The site on this target, an HTH iclR-type domain-containing protein from a Myxococcales bacterium, posed a problem of mixed chemistry. Its helices and loops presented acidic and basic side chains alongside a tryptophan and an isoleucine, so a binder had to cover nonpolar surface while accommodating charges of both signs. The binder was a nanobody, numbered here sequentially along its chain. All structures and effects came from computational prediction, and none was measured.

Target sequence: MKDNDEQRGLSALEALYELARADIPATLKALADWLDTPEPQLRDLLIRLDAQGLVDAHRTRLTMKGLVLALSKAGTRKQAKRAA

Starting nanobody: DVQLVESGGGLVQAGGSLGLSCAASGTISPDAKAGWYRQAPGKQREMVATSRSGRPPSYADSAKGRFTISRDNAKNTVYLQMNSLKPEDTAVYYCNYRYKRSDGSPDFYWGQGTQVTVSS

The predicted pose of the binder on its target:
């Protein structure tokens, strides 16, 4: 699909947000496992997202702009948390 | 929505065993990935074991040979059998499910956690 790369980018932003919320170190390996994506392909994706100002590819972290976008996409779903 | 409830934690002596369970309320896709994570005091949360339908499980190096993840789809339950426990296994253990929605976006569910304490 023409938008496959855009969807993969959005999924990566959401995963980075979730790893941070769960207090899981955001490493390339952890993110690759969460997205079922080989590390080289994921590294290339992060570099493209960095060019858009959405992530810090060296630190494997969302920028503020990336966080806002991740939250806007996550705002229509409920996320599992610890049971109350 | 899915709620996850862990059980089976407790106090055990080093060398002992515990079986953890994670029951899911609601329908879980057979393609969803299940996992166990743990968080020790003052540390970040770390992966312990993951299970995918139709594939061998993955384990953290610290768990290999001692822990076994298994899944009972009929009961919507994932298990972690922990043998040969060590004091460094002391942590809150969390179960997790991950799956993709119809639009391709990921969805994540966490339980509240169950405390495992291993005394020397």
């Amino acid at each position: 699909m023409k938008d496959n790369d855009e969807q993969r980018g959005l999924s990566a932003l959401e995963a980075l947000y979730e790893l941070a919320r769960a207090d899981i170190p955001a490493t390339l390996k952890a993110l690759a496992d969460w997205l079922d994506t080989p590390e080289p392909q994921l590294r290339d994706l992060l570099i493209r997202l960095d060019a858009q100002g959405l992530v810090d590819a060296h630190r494997t972290r969302l920028t503020m702009k990336g966080l806002v976008l991740a939250l806007s996409k996550a705002g229509t779903r409920k996320q599992a948390k610890r049971a109350a | 929505d899915v709620q996850l409830v862990e059980s089976g934690g407790g106090l055990v002596q080093a060398g002992g065993s515990l079986g953890l369970s994670c029951a899911a309320s609601g329908t879980i896709s057979p393609d969803a990935k299940a996992g166990w994570y743990r968080q020790a005091p003052g540390k970040q949360r770390e992966m312990v074991a993951t299970s995918r339908s139709g594939r061998p499980p993955s384990y953290a190096d610290s768990a290999k040979g001692r822990f076994t993840i298994s899944r009972d789809n009929a009961k919507n339950t994932v298990y972690l059998q922990m043998n040969s426990l060590k004091p460094e296994d002391t942590a809150v253990y969390y179960c997790n499910y991950r799956y993709k929605r119809s639009d391709g976006s990921p969805d994540f569910y966490w339980g509240q956690g169950t405390q495992v304490t291993v005394s020397s």

At the start, the nanobody's framework residues Tyr37, Gln39, Gln44, Arg45 and Trp110 met the target around Ala22 to Pro25 and Trp34. The binder's Lys33 (CDR1), Arg52 (CDR2) and Arg98 (CDR3) faced the target's acidic Asp33 and Asp36, while more of CDR3 lay along the target helix carrying Glu14 and Glu18. Each step applied its swaps to the working design, the best one so far.

## Step 1: R52Q and N96E

With R52Q and N96E in place, the binder was predicted to underperform the working design. Arg52 had formed salt bridges with the target's Asp33 and Asp36, whereas neutral Gln52 found no lasting partner. CDR3 position 96 only grazed the target's Trp34 as either residue. Reducing positive charge near an acidic patch may have hurt, but neither swap was tested alone, and both were dropped.

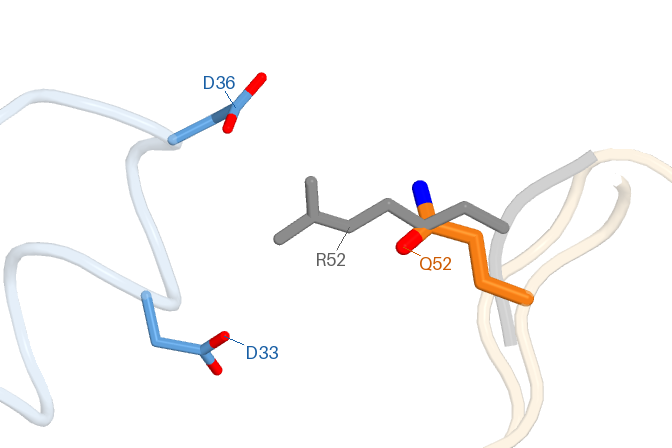
R52Q near Asp33 and Asp36, with the old side chain gray, the new one orange and target residues blue. In every panel, a dashed line is a polar contact in that particular model; the text counts only contacts that most of the models share.

## Step 2: S105F and F108V

The S105F and F108V variant probably bound about as well as the working design. In CDR3, Ser105 had only brushed the target, while Phe105 packed against its Leu10 and Arg77. The smaller Val108 kept Phe108's contact with the target's Glu18 and Trp34 but lost Ala15. Gains and losses may have cancelled, and neither swap was kept.

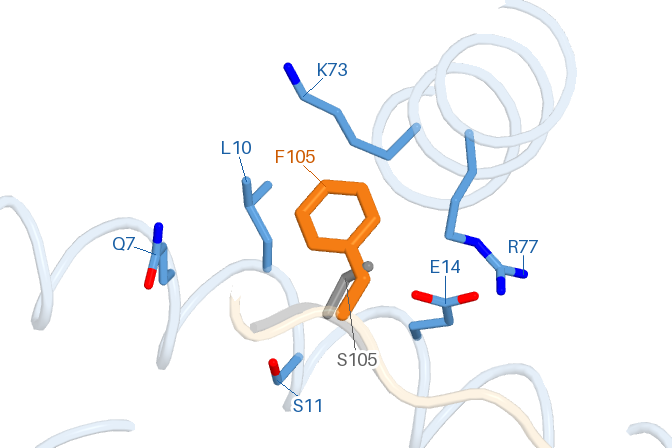
S105F with the target's Leu10, Ser11, Glu14 and Arg77.

## Step 3: S105V and F108Y

On a quick computed comparison, S105V with F108Y seemed neutral for binding. Val105 rested on the target's Arg77. Tyr108 still packed on the target's Glu18 and Trp34 and added a hydrogen bond to Trp34, but gave up Ala15. The new bond brought no net benefit in this pairing, and the working design stayed unchanged.

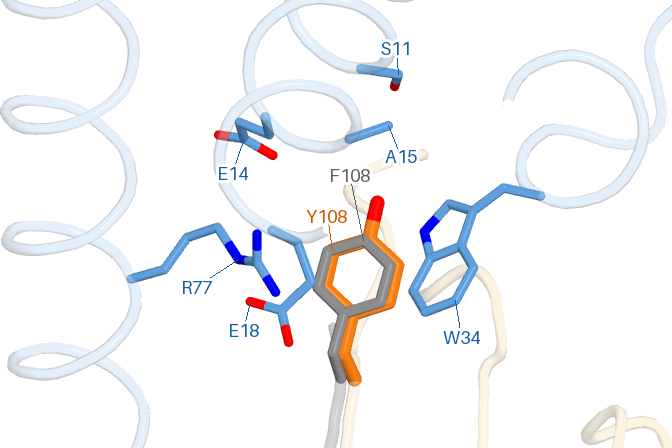
F108Y with the target's Ala15, Glu18 and Trp34.

## Step 4: R52E and R101Q

The model suggested that R52E with R101Q left affinity where it was. Glu52 replaced the arginine's salt bridges with a negative charge close to the target's Asp36. In CDR3, Gln101 removed a positive charge that had sat against the target's Arg77. One repulsion may have been traded for another, helped by a new salt bridge from the binder's Asp107 to the target's Lys81. The pair was set aside.

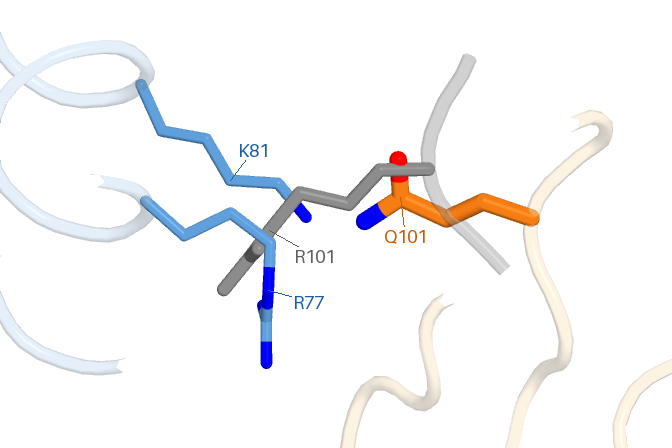
R101Q near the target's Arg77 and Lys81.

## Step 5: P106Y and F108R

For the P106Y and F108R variant, predicted affinity held steady. The binder shifted, and CDR3 position 106 left the target's Ser11, Glu14 and Arg77 to pack on Leu35 and hydrogen-bond to its backbone. Arg108 formed a salt bridge with the target's Glu18, but lost the packing on Ala15 and Trp34 and approached the like charge of Arg77, which may have offset the gain. Neither swap was retained.

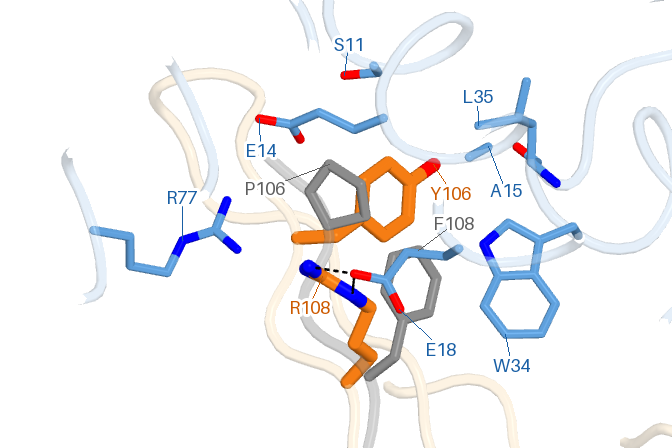
P106Y and F108R with the target's Glu14, Glu18, Trp34, Leu35 and Arg77.

## Step 6: R52N and R101S

With R52N and R101S, the modelled binder may well have bound just as before. Asn52 lost the salt bridges to the target's aspartates, but the binder's Arg55, also in CDR2, picked up Asp36. Ser101 removed the like-charge pairing with the target's Arg77. Arg52 thus looked replaceable in this setting, though the swaps were not adopted.

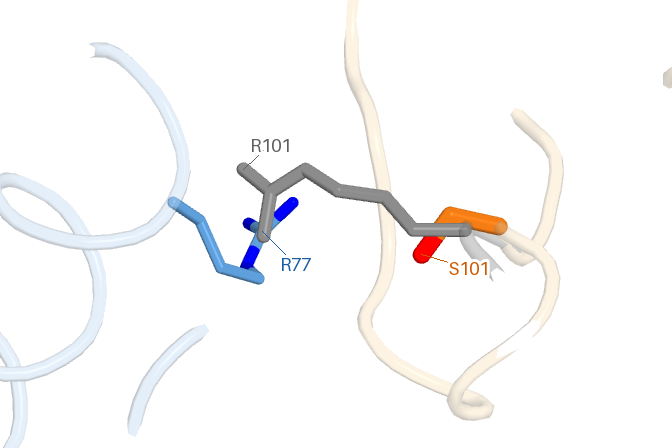
R101S beside the target's Arg77.

## Step 7: D103N and F108Y

Carrying D103N and F108Y, the binder matched the working design in the prediction. Asp103 in CDR3 had scarcely reached the target's Gln7, and Asn103 made no stable contact. Tyr108 again gained a hydrogen bond to the target's Trp34 and lost Ala15. With so little changing at position 103, this suggested that the added hydroxyl was worth little overall. Both swaps were left behind.

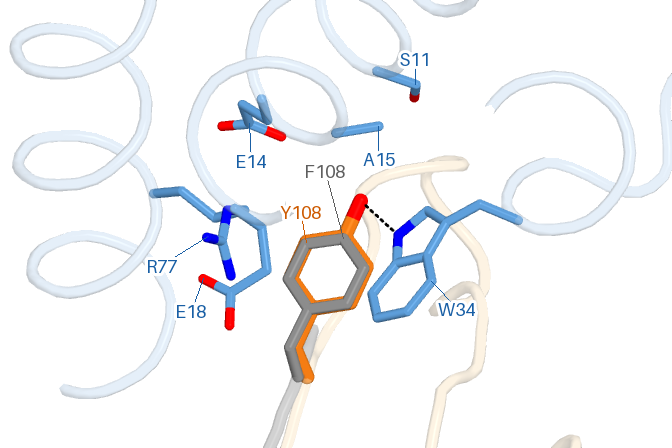
F108Y among the target's Ala15, Glu18, Trp34 and Arg77.

## Step 8: R98G and D107L

The R98G and D107L variant was computed to bind about equally well. Gly98 gave up the arginine's salt bridge with the target's Asp33 and its packing on Trp34, while CDR3 position 107 had no settled contact either way. As the binder repositioned, its Lys33 lost its bonds to the target's aspartates, but its Arg52 and Arg55 made new contacts there, perhaps compensating. The working design stood.

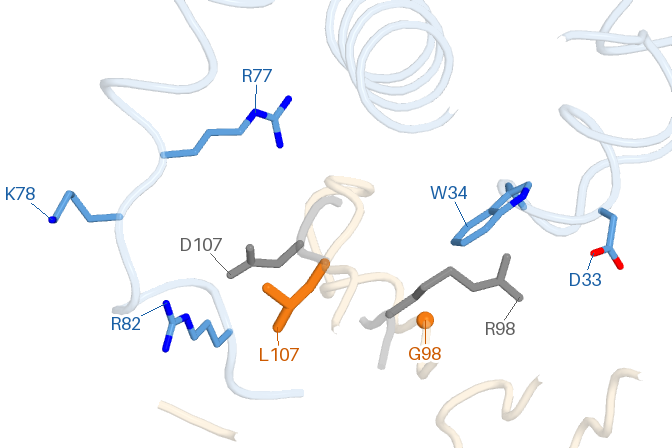
R98G and D107L with the target's Asp33, Trp34, Arg77 and Lys78.

## Step 9: F108Y and Y109A

At a glance, F108Y with Y109A seemed to leave predicted binding unchanged. Tyr108 packed on the target's Glu18 and Trp34, this time without the hydrogen bond. CDR3 position 109 made no persistent contact as tyrosine or alanine, so its ring appeared to contribute little to the interface. Neither swap went forward.

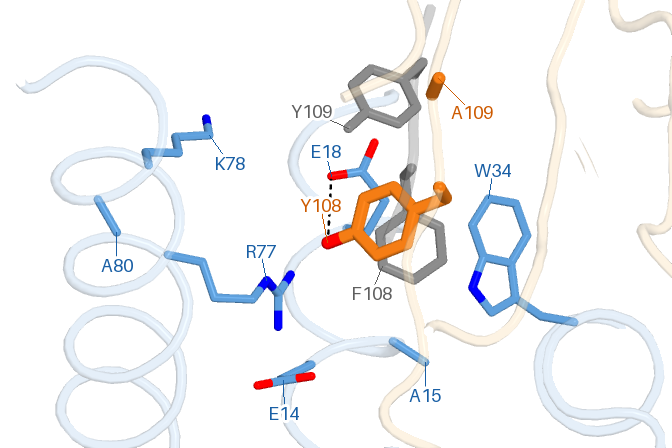
F108Y and Y109A with the target's Glu18, Trp34 and Arg77.

## Step 10: R101N and F108Y

According to the model, R101N with F108Y left affinity at its earlier level. Asn101 removed both the charge repulsion and the packing against the target's Arg77, and Tyr108 hydrogen-bonded to the target's Trp34. Since tyrosine had appeared neutral in other pairings, relieving that repulsion seemed to offer little net gain. The pair was not kept.

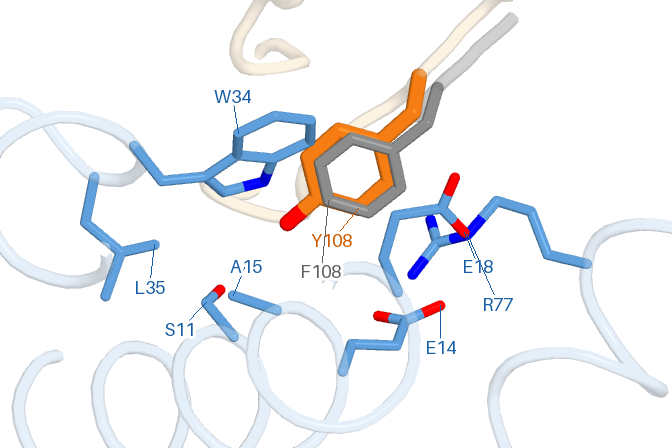
F108Y with the target's Glu14, Ala15, Glu18 and Trp34.

## Step 11: R52A and R98W

For the R52A and R98W variant, predicted affinity declined. Ala52 lost contact with the target, and Trp98 still packed on its Trp34 but could not form a salt bridge with Asp33. The binder moved, and its Trp110 lost a hydrogen bond to the target's Glu18. Each arginine had been replaced separately in variants that held level, so losing both, or fitting a bulky indole, may have been the cost. Both swaps were discarded.

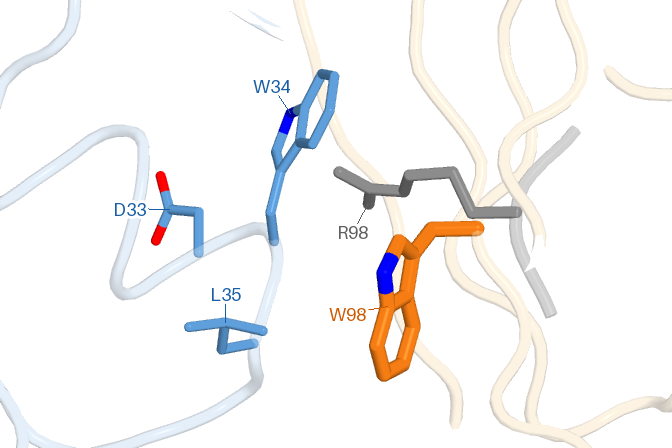
R98W with the target's Asp33, Trp34 and Leu35.

## Step 12: G104S and Y109L

With G104S and Y109L, the binder was expected to hold the target much as before. Gly104 in CDR3 had lightly touched the target's Gln7 and Ser11, while Ser104 and Leu109 made no lasting contact. The binder's placement changed and its Pro106 came off the target's Ser11, apparently at little cost. Neither swap was carried on.

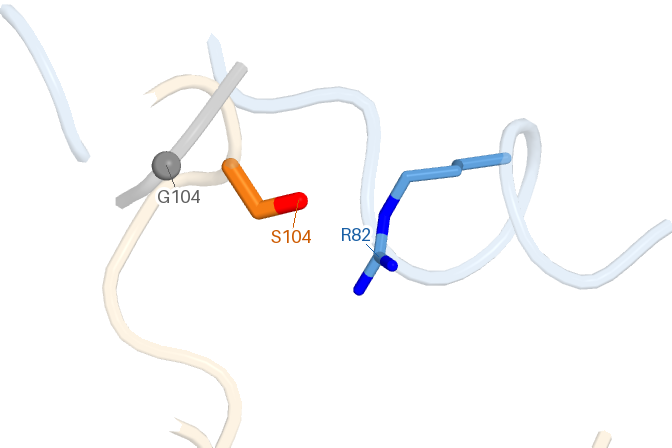
G104S with the target's Arg82.

## Step 13: R52T and S105G

With R52T and S105G installed, the binder was predicted to match the working design. Thr52 lost the salt bridges to the target's aspartates, while the Gly105 backbone hydrogen-bonded to the target's Ser11. The binder's Arg101 also found the target's Glu14, a better charge partner than Arg77. These CDR3 gains may have balanced the CDR2 loss, and the working design remained as it was.

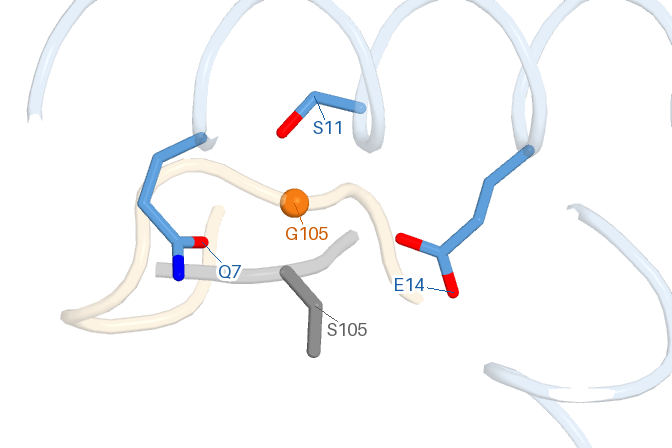
S105G with the target's Gln7, Ser11 and Glu14.

## Step 14: P106L and F108L

The P106L and F108L variant probably bound the target better, by the model's estimate. Pro106 had packed on the target's Ser11 and Glu14 and made a backbone hydrogen bond to Arg77. Leu106 instead packed on Glu14 and Ala15 and bonded to Glu14 through its backbone, which, unlike proline's, has an amide hydrogen to donate. Leu108 kept the packing on the target's Glu18 and Trp34.

The binder shifted, its Arg101 moved away from the target's Arg77, and its Lys100 bonded to the backbone of the target's Leu35, though its Trp110 lost the bond to Glu18. The leucines may have fitted the helix better together, but their contributions could not be separated. Both entered the working design.

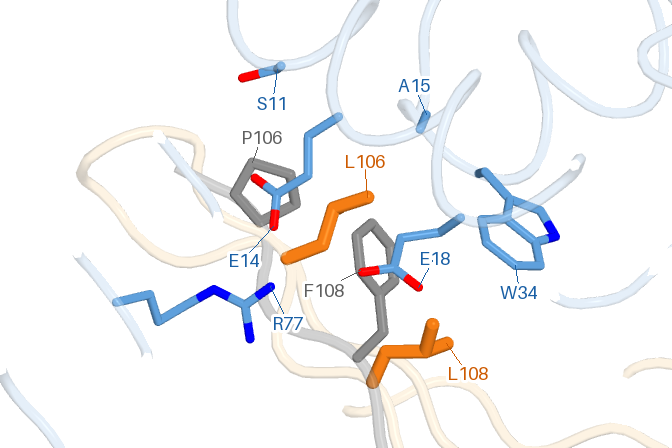
P106L and F108L with the target's Glu14, Ala15, Glu18 and Trp34.

## Step 15: K100T and S105T

Compared with the new working design, K100T with S105T seemed to help predicted binding. Thr100 in CDR3 surrendered the lysine's bond to the backbone of the target's Leu35, while Thr105 packed on the target's Arg77, where serine had made only glancing contacts. In the shifted complex, the backbones of the binder's Gly104 and Leu106 bonded to the target's Lys73 and Arg77, respectively, and its Arg98 bonded to the backbone of the target's Trp34. Some contacts were lost, including Leu106's with Ala15.

Phenylalanine and valine at 105 had also reached Arg77 without a net gain, so the reseating of the loop was a likelier explanation than that contact alone. Both swaps were kept.

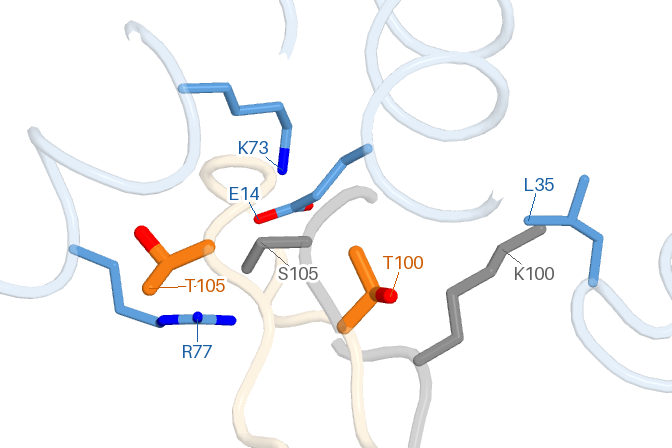
K100T and S105T with the target's Leu35, Lys73 and Arg77.

## Step 16: K33S and R52T

The model suggested that K33S with R52T left affinity about where it stood. The binder's Ser33 lost the lysine's bonds to the target's Asp33 and Asp36, and Thr52 only skimmed Asp36. The binder's Arg55 packed against Asp36, but the contacts did not really explain why these losses cost so little. The swaps were not taken up.

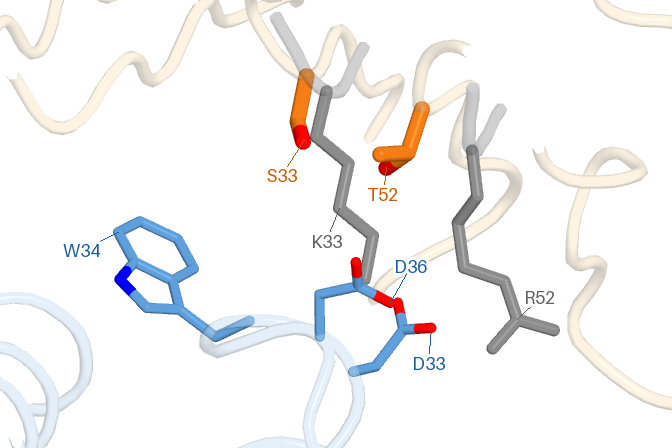
K33S and R52T with the target's Asp33, Trp34 and Asp36.

## What the predictions favored

The best design came from step 15 and carried K100T, S105T, P106L and F108L. It was predicted to bind far better than the start, with moderate confidence in the modelled interface.

Final nanobody: DVQLVESGGGLVQAGGSLGLSCAASGTISPDAKAGWYRQAPGKQREMVATSRSGRPPSYADSAKGRFTISRDNAKNTVYLQMNSLKPEDTAVYYCNYRYTRSDGTLDLYWGQGTQVTVSS

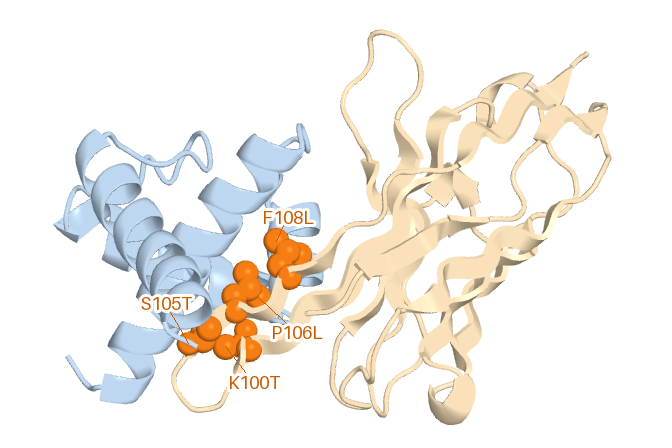
The whole final complex, with the target pale blue, the binder pale orange and side chains that differ from the start as orange spheres.

The framework supplied a persistent base, although it was never varied. The binder's aromatic Tyr37 and Trp110 covered the target's Ile24 and Trp34, while its Gln39, Gln44 and Arg45 hydrogen-bonded around the target's Ala22 and Asp23.

The predicted gains came from paired swaps in CDR3. The predictions favored leucines at binder positions 106 and 108, against the target's Glu14, Glu18 and Trp34. They also favored threonines at 100 and 105, with the loop backbone bonding to the target's Lys73 and Arg77. Pairs that put tyrosine or arginine at 108, or removed the charge at 101, offered no advantage.

Around the target's Asp33 and Asp36, the predictions favored keeping some positive charge, supplied in the final design by the binder's Lys33, Arg52 and Arg55, though no single salt bridge appeared indispensable. The combinations to avoid were those that removed Arg52 while also placing glutamate at 96 or tryptophan at 98.